Q: How does an antibody grip a surface that mixes a run of positive charges, several glutamates and exposed nonpolar side chains? That is the problem posed by this site on SoxA, an L-cysteine S-thiosulfotransferase subunit from Chlorobaculum tepidum.

The target is: EVNYQALVDADVKAFQGFFRKEFPDVKLEDFGNGVYALDEDARKQWKEMEEFPPYELDVEAGKALFNKPFANGKSLASCFPNGGAVRGMYPYFDEKRKEVVTLEMAINECRVANGEKPYAWEKGDIARVSAYIASISRGQKVDVKVKSKAAYDAYMKGKKFFYAKRGQLNMSCSGCHMEYAGRHLRAEIISPALGHTTHFPVFRSKWGEIGTLHRRYAGCSNNIGAKPFAPQSEEYRDLEFFQTVMSNGLKYNGPASRK

The starting Fv is: VH: QLQLQESGPGLVKPSETLSLTCTVSGGSISDVEYYWGWIRQPPGKGLEWIGRIYYEGHTYYNPSLKSRVTISVDTSKNQFSLKLSSVTAADTAVYYCARTPYTASGYFDYWGQGTLVTVSS VL: SYVLTQPPSVSVAPGQTARITCGGNDIGSQSVHWYQQPPGQAPVVVVYHDDDRPSGIPERFSGSNSGNTATLTISRVEAGDEAVYYCQVWDSSSKHYVFGGGTKLTVL

In silico complex, binder last:
């Protein structure tokens, strides 16, 4: 019988080994901080911002939404264990449905199961609830399991997506975030792929608001002249699954601020 | 309660374009939790998926029909549509619109009643 | 180009159990859905995600899926169960909803 977890663990070792070799002075745990792990001036500015983080009100609003009663008297709190400190449970592969389940997907499934209208996917209240859950989950271990052939197939689709070249620039996630990680693109430094998913949702200065990982995926697709997939599509959920598996051993550290 | 209703001409001439509309009532086509699809069934034969659309415009089409199919959405009218170009007698079928949950393991949980479209000269 | 294979017909006496198979390469790694289509009517999902039932579908409809075969089981078959039954999967590799060819259930 195939040991899918062992195959995936070998990939994780190779993926993380690439970044350890490329950035030997960066601790593995610090890759969750993106460019702030690579650039001292950006890190100083980030630390100052984190004293009064731009997402602070979003976390407060997310807490209120998490506890707000539905018409049936339940709340989002009714669906999530540990008081909502559950960021470390997501994403996971659901063996019955044969698909990846993200935190945002679970939030909307809870709402729909209780007769409530789902939130929009990329920003707004979904991101605020996600930010609250992330904020009370900080330090939880990234430990995504790939135990079945169906889970491994989803992982491999995410892997293929990550390395596939797309768009008018013929560019891949790996081209930018592995090969060019740490290099300057105009006034910005290209973040390494390792640790990308650990710090979402993010308040980006470019957005002026908090937003989800899949909003960022869509933005990156547009930047290379590729048509984005829909948020929470199978493609983006499998990509999140692959990326998060590659960060196994790191700790969740969202929400975060970014440019 | 959710209802899906197909509408459009029941007779289409060969080489012309088949055009159908599905009107959604009792629910919103902009609901982030659902895809909207078209399936057809030639008389006496099985079901054939045509394509699906998400309300913001993303589509997938059956590869065998992709060159002739366009599915579009009009959120202001709570409708989505099917256009199938260059039709032949082989395109005679009952056409269904349907809803599928926004999941990778999707199934069609609500179907319209179907409308027969005959391609005849 | 994933293919689902169903027997074209199954006959069963009233009160007995009907088993309708859906064959596919490694179908046990897929989530299988089943539809009932009575004559002249639209299909209705009776089992989804291998073995879940929508609200309103009797418990005598059940499903299983392992290896290369998914099975729809209808216990205590009634005359009203006469219909064509389709299995279906979503094939994410080809981005294609694949239906089986259908199985006509006759209650004799």
């Amino acid at each position: 019988e195939v040991n899918y977890q062992a195959l995936v663990d070998a990939d994780v070792k190779a993926f993380q080994g690439f970044f350890r070799k490329e950035f030997p002075d960066v601790k593995l745990e610090d890759f969750g901080n993106g460019v702030y792990a690579l650039d001292e001036d950006a890190r100083k500015q980030w630390k100052e911002m984190e004293e009064f983080p731009p997402y602070e009100l979003d976390v407060e609003a997310g807490k209120a939404l998490f506890n707000k009663p539905f018409a049936n008297g339940k709340s989002l709190a009714s669906c999530f264990p540990n008081g909502g400190a559950v960021r470390g449970m997501y994403p996971y592969f659901d063996e019955k449905r044969k698909e990846v389940v993200t935190l945002e997907m679970a939030i909307n499934e809870c709402r729909v199961a209780n007769g409530e209208k789902p939130y929009a996917w990329e920003k707004g209240d979904i991101a605020r609830v996600s930010a609250y859950i992330a904020s009370i989950s900080r330090g939880q271990k990234v430990d995504v399991k790939v135990k079945s052939k169906a889970a491994y197939d989803a992982y491999m689709k995410g892997k293929k997506f990550f390395y596939a070249k797309r768009g008018q620039l013929n560019m891949s996630c790996s081209g930018c975030h592995m090969e060019y990680a740490g290099r300057h693109l105009r006034a910005e430094i290209i973040s390494p792929a390792l640790g990308h998913t650990t710090h979402f949702p993010v308040f980006r200065s470019k957005w002026g608001e908090i937003g989800t990982l899949h909003r960022r995926y869509a933005g990156c697709s547009n930047n290379i002249g590729a048509k984005p997939f829909a948020p929470q599509s199978e493609e983006y959920r499998d990509l999140e699954f692959f990326q998060t598996v590659m960060s196994n051993g790191l700790k969740y550290n969202g929400p975060a601020s970014r440019k | 309660q959710l209802q899906l209703q197909e509408s459009g001409p029941g007779l289409v001439k060969p080489s012309e374009t088949l055009s159908l509309t599905c009107t959604v009532s009792g629910g919103s086509i902009s609901d982030v939790e659902y895809y909207w699809g078209w399936i057809r069934q030639p008389p006496g034969k099985g079901l054939e998926w045509i394509g699906r659309i998400y309300y913001e415009g993303h589509t997938y089409y059956n590869p065998s029909l992709k060159s002739r199919v366009t599915i579009s959405v009009d959120t202001s009218k709570n409708q989505f549509s099917l256009k199938l170009s260059s039709v032949t007698a082989a395109d005679t079928a009952v056409y269904y619109c349907a809803r599928t949950p926004y999941t990778a393991s999707g199934y069609f949980d609500y179907w319209g009643q179907g409308t027969l479209v005959t391609v005849s000269s | 180009s994933y293919v689902l294979t169903q027997p074209p017909s199954v006959s069963v006496a009233p009160g007995q159990t009907a088993r309708i198979t859906c064959g596919g390469n490694d179908i046990g790694s897929q989530s299988v859905h089943w539809y009932q289509q009575p004559p002249g009517q639209a299909p209705v999902v009776v089992v989804y995600h291998d073995d879940d039932r929508p609200s309103g579908i009797p418990e005598r409809f059940s499903g299983s899926n392992s290896g290369n075969t998914a099975t729809l089981t209808i216990s205590r078959v009634e005359a009203g169960d006469e219909a064509v039954y389709y299995c279906q999967v979503w094939d994410s590799s080809s981005k294609h909803y694949v239906f089986g060819g259908g199985t006509k259930l006759t209650v004799l």

A: It has to match each patch locally, since burying a charge without a partner is costly. Every structure and outcome here comes from prediction, and none from measurement. Antibody residues carry VH or VL and are numbered sequentially along each chain; residues without a prefix are SoxA's.

Q: The first round is VH Thr103Asn + VL Gln30Val. How does it fare?

A: It underperforms the start in silico, so the start remains the working design. In CDR-H3, VH Thr103 rests against Glu99, whereas the asparagine hydrogen-bonds to Arg97 and Glu109. VL position 30 only grazes Lys98 either way. Elsewhere, VH Glu33 and VH Tyr54 lose contacts with Trp121, which may outweigh the new bonds.

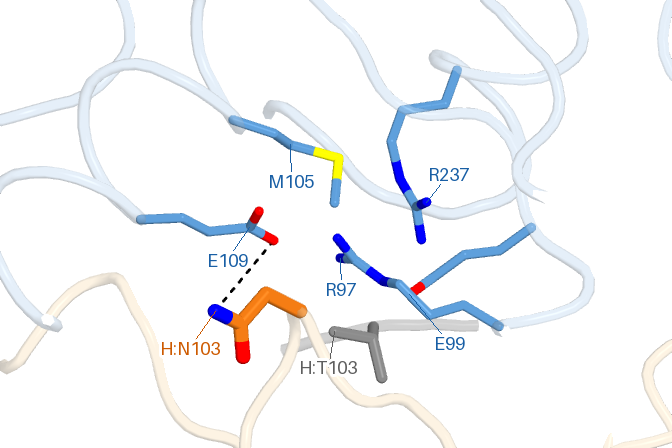
VH Thr103Asn near Arg97, Glu99 and Glu109, with the old side chain gray, the new one orange and target residues blue. Each close-up shows one of several predicted models, with close polar atoms joined by dashes; the description keeps to bonds found in a majority of the models.

Q: What about VH His58Tyr + VL Gln30Arg?

A: This pair outperforms the start and becomes the working design. In CDR-H2, VH His58 touches only Phe229, while tyrosine lies along Phe229, Ala230 and Pro231. The larger ring plausibly suits this nonpolar loop. VL Arg30 also bonds to Lys98 through its own backbone, so the credit cannot be divided.

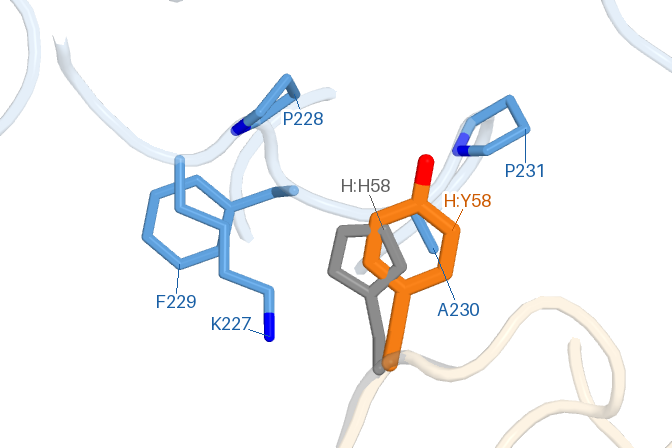
VH His58Tyr beside the target's Phe229, Ala230 and Pro231.

Q: From there, what does VH Tyr58His + VL Ser92Met do?

A: It underperforms by a wide margin and is dropped. It removes the tyrosine covering the Phe229 loop and the serine hydroxyl that bonds to Lys157. The antibody cannot be placed reliably, so the new residues' contacts are unknown.

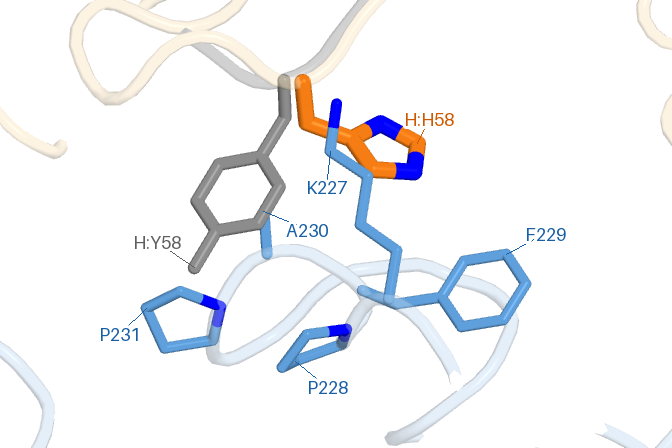
VH Tyr58His with the target loop from Lys227 to Pro231.

Q: And VH Tyr58His + VL Asp51Thr?

A: It too underperforms heavily in silico. Besides the tyrosine, it gives up the charge with which VL Asp51 forms a salt bridge to Lys96. No dependable model of the complex shows which loss matters more.

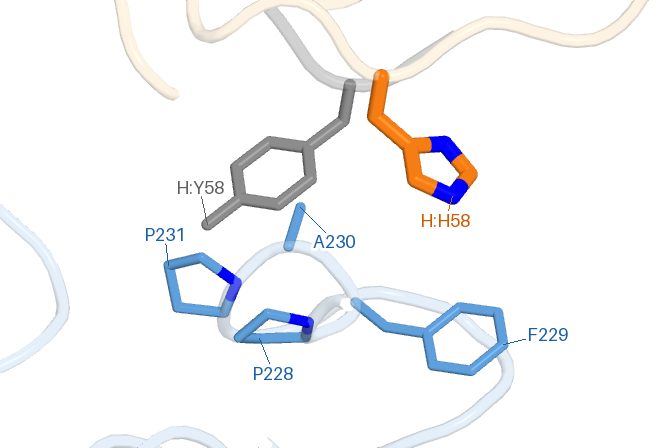
VH Tyr58His against target residues Pro228 to Pro231.

Q: How does VH Tyr58His + VL Ser92Gly compare?

A: The working design far outperforms it. Glycine has no side chain to reach Lys157 and may loosen CDR-L3, though the modelled complex is again too uncertain to read. Since both glycine and methionine accompany a steep fall, crowding at VL position 92 is an unlikely common cause.

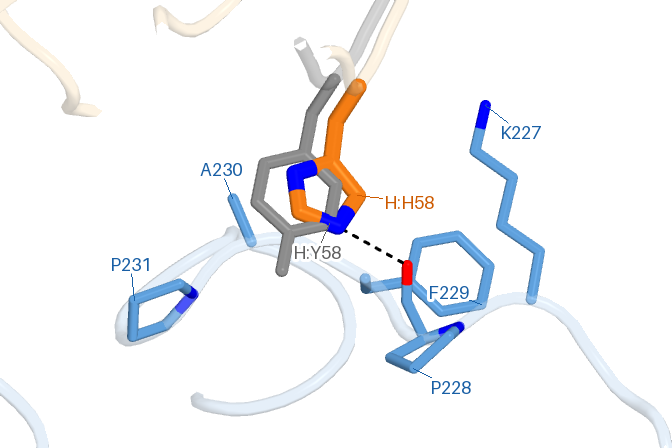
VH Tyr58His near the target's Lys227, Phe229 and Pro231.

Q: What happens with VH Val32Lys + VH Tyr58His?

A: It greatly underperforms, and the working design stands. VH Val32 nestles against Pro118 and Trp121, where a charged lysine would probably fit poorly, but no trustworthy arrangement emerges. The histidine shared by these four rounds points to the loss of VH Tyr58. That remains an inference, because the substitution never appears alone and the start does form a modelled interface with histidine.

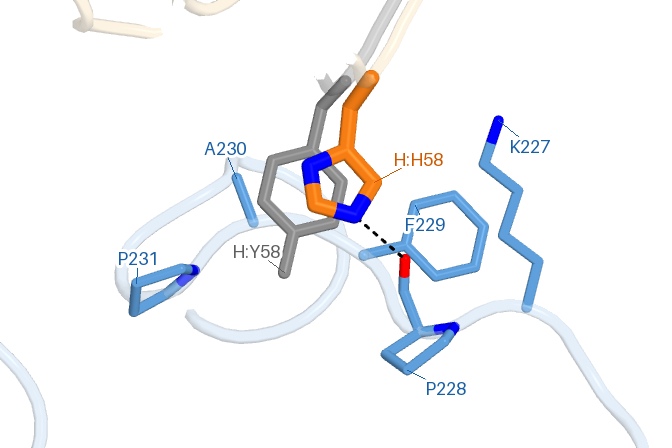
VH Tyr58His alongside the target's Phe229 and its loop neighbors.

Q: What comes of VH Glu33Trp + VH Ala104Ser?

A: It outperforms in silico by a large margin, and both substitutions are carried forward. In CDR-H1, VH Glu33 holds a charge against nonpolar Val112, Pro118 and Trp121. Tryptophan keeps Val112 and Trp121 and spreads along the helix bearing Met105, Asn108 and Glu109, a surface that likely suits a broad ring better.

VH Ala104 scarcely reaches the target, while serine bonds to Glu99 through both backbone and side chain and touches Glu234. Either substitution could drive the gain, which comes despite some lost bonds, including that of VL Arg30 to Lys98.

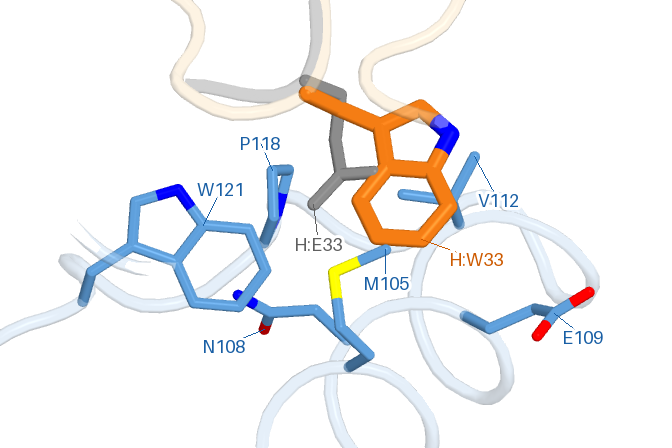
VH Glu33Trp among the target's Met105, Asn108, Glu109, Val112 and Trp121.

Q: What is the effect of VL His49Trp alone?

A: It comes out about level and is not kept. In CDR-L2, the histidine leans on Arg97, and tryptophan reaches Lys96 too. Hydrogen bonds appear elsewhere, but those from VH Ser105 to Arg97 and VL Ser92 to Lys157 disappear, so the changes may cancel.

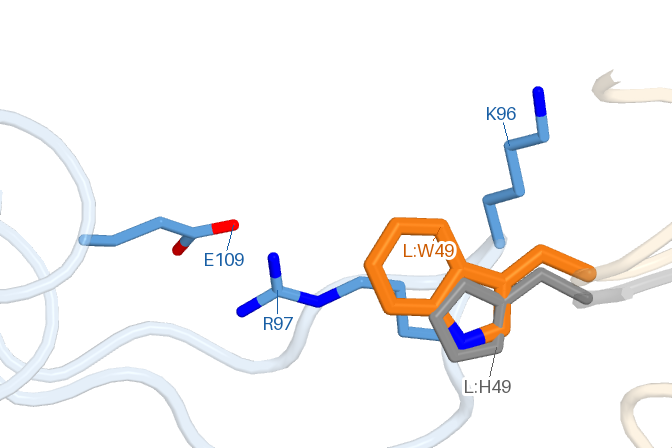
VL His49Trp near the target's Lys96, Arg97 and Glu109.

Q: And VH Tyr102Met?

A: The result is roughly a tie, so tyrosine stays. It touches Trp121 and Gln232 and bonds to the backbone of Pro231, whereas methionine retains only Gln232. Neighboring contacts shift both ways and do not clearly explain why this costs so little.

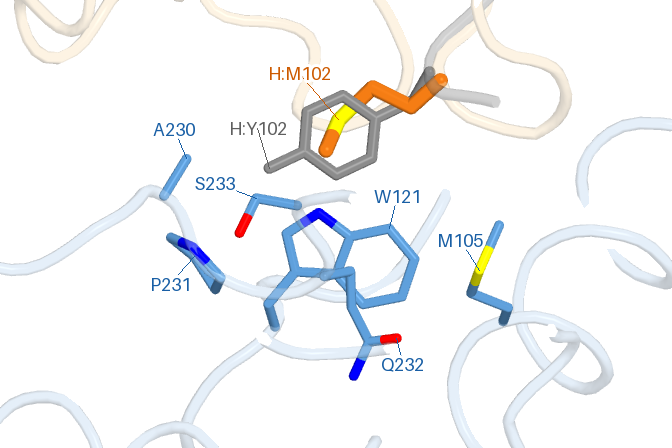
VH Tyr102Met with the target's Trp121, Pro231 and Gln232.

Q: How does VL His49Phe do?

A: It is about even with the working design, which is unchanged. Phenylalanine keeps the Arg97 contact and its backbone bonds to Lys96. As with tryptophan, VH Ser105 loses its bond to Arg97, possibly offsetting the gain.

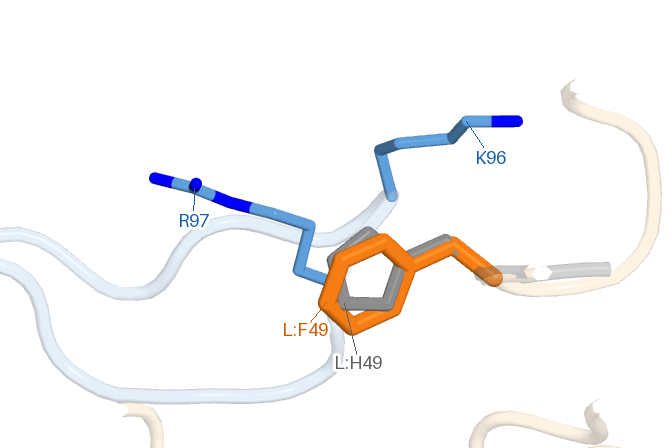
VL His49Phe beside the target's Lys96 and Arg97.

Q: And VL His49Tyr?

A: This one outperforms in silico and joins the working design. Tyrosine lies against both Lys96 and Arg97, as tryptophan does, and makes the backbone bond to Lys96, as phenylalanine does. VH Ser105 keeps its bond, and VL Ser31 gains bonds to the backbone of Lys96 and Arg97. Aromatic rings often sit well against long basic side chains, but the other two rings bring no net gain, so the advantage seems to lie in adding contact without disturbing neighbors.

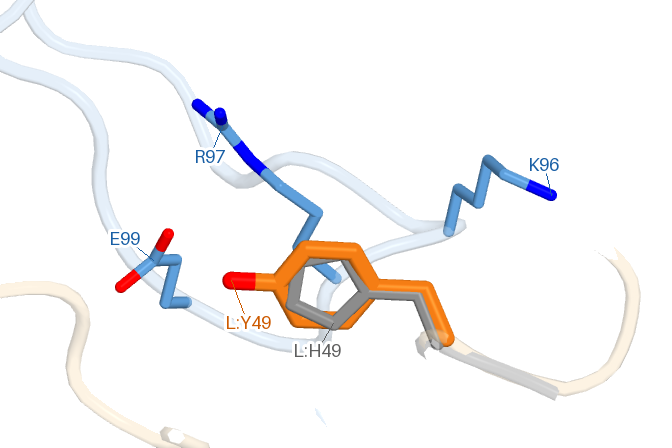
VL His49Tyr with the target's Lys96, Arg97 and Glu99.

Q: What does VH Tyr58Trp + VL Lys95His give?

A: A design that underperforms and is set aside. Tryptophan keeps the tyrosine's current contacts with Lys227, Phe229 and Ala230 and adds Pro228. However, VL Lys95 forms salt bridges with Glu234 and Glu235, while the shorter, mostly neutral histidine just brushes Glu235. The bridge from VL Asp26 to Lys149 also goes. Lost charge pairing is a likely cause, though the tryptophan cannot be judged separately.

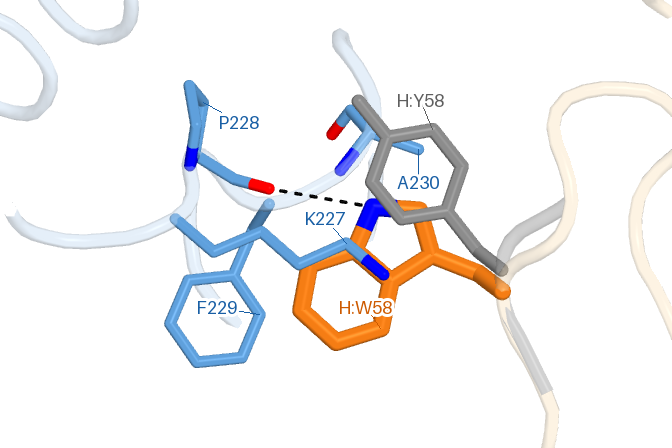
VH Tyr58Trp along target residues Lys227 to Ala230.

Q: What about VH Ser105Tyr + VL Ser29Tyr?

A: The pair underperforms, so both serines stay. VH Tyr105 meets Lys98 but gives up the serine's bond to the Arg97 backbone. VL Tyr29 settles against Lys149 and Ala150, which serine hardly touches, while VL Asp26 loses its bridge to Lys149. VL Asp50 gains a bridge to Lys98, so the picture is mixed, but the bulky rings may displace more useful polar contacts.

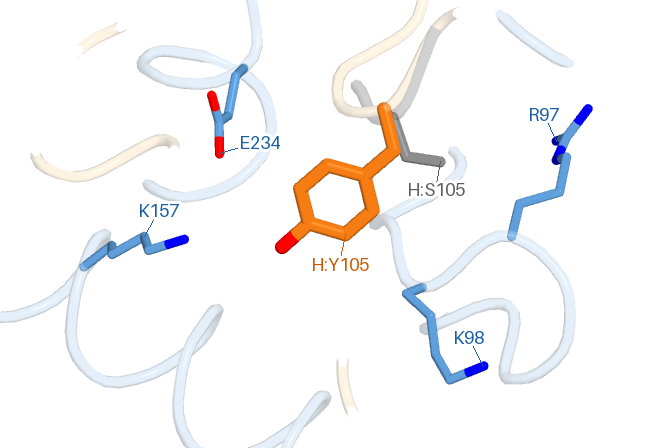
VH Ser105Tyr near the target's Arg97 and Lys98.

Q: And VL Ser92Glu?

A: It underperforms in silico and is not adopted. Serine hydrogen-bonds to both Lys157 and Glu234. Glutamate makes a salt bridge with Lys157 but brings its negative charge close to Glu234. That repulsion, along with contacts lost at VH Tyr58 and VH Ser104, probably outweighs the bridge.

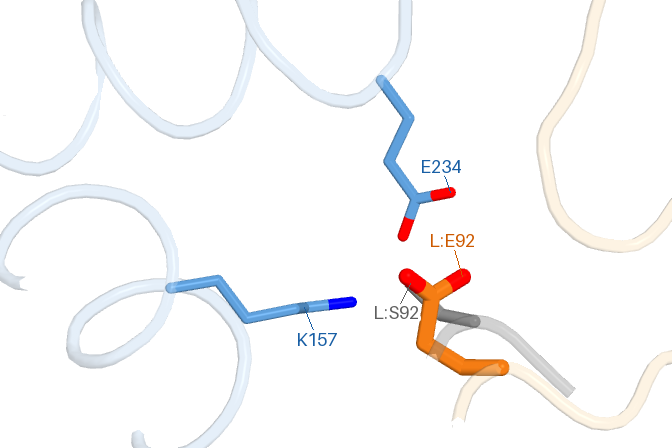
VL Ser92Glu with the target's Lys157 and Glu234.

Q: Which design ranks highest overall?

A: The one carrying VH Glu33Trp + VH His58Tyr + VH Ala104Ser + VL Gln30Arg + VL His49Tyr. It far outperforms the start in silico, and its interface is predicted with confidence.

Its sequence is: VH: QLQLQESGPGLVKPSETLSLTCTVSGGSISDVWYYWGWIRQPPGKGLEWIGRIYYEGYTYYNPSLKSRVTISVDTSKNQFSLKLSSVTAADTAVYYCARTPYTSSGYFDYWGQGTLVTVSS VL: SYVLTQPPSVSVAPGQTARITCGGNDIGSRSVHWYQQPPGQAPVVVVYYDDDRPSGIPERFSGSNSGNTATLTISRVEAGDEAVYYCQVWDSSSKHYVFGGGTKLTVL

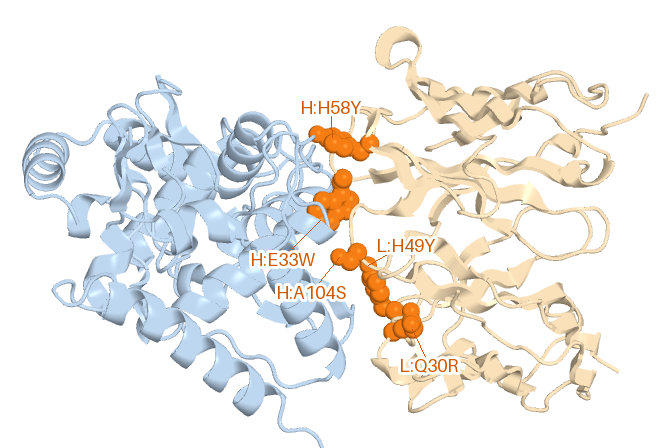
The whole final complex, with SoxA pale blue, the antibody pale orange and side chains that differ from the start as orange spheres.

Q: So what does this target want from a binder?

A: The predictions favor aromatic rings in particular places: tryptophan at VH 33, beside VH Val32, over the patch around Val112 and Trp121; tyrosine at VH 58 on the Phe229 loop; and tyrosine at VL 49 against Lys96 and Arg97. Only the last has its benefit shown by a lone substitution. VH Tyr102 tolerates methionine, and VL Arg30 has no clear contact in the final model.

They also favor small hydroxyl side chains at VH 104, VH 105 and VL 92, and complementary charges nearby: VL Asp51 and VL Asp52 at Lys96, VL Asp26 at Lys149, and VL Lys95 at Glu234 and Glu235. They disfavor designs that return histidine to VH 58, give up those charge pairs, trade polar contacts for bulk, or put an acid next to Glu234.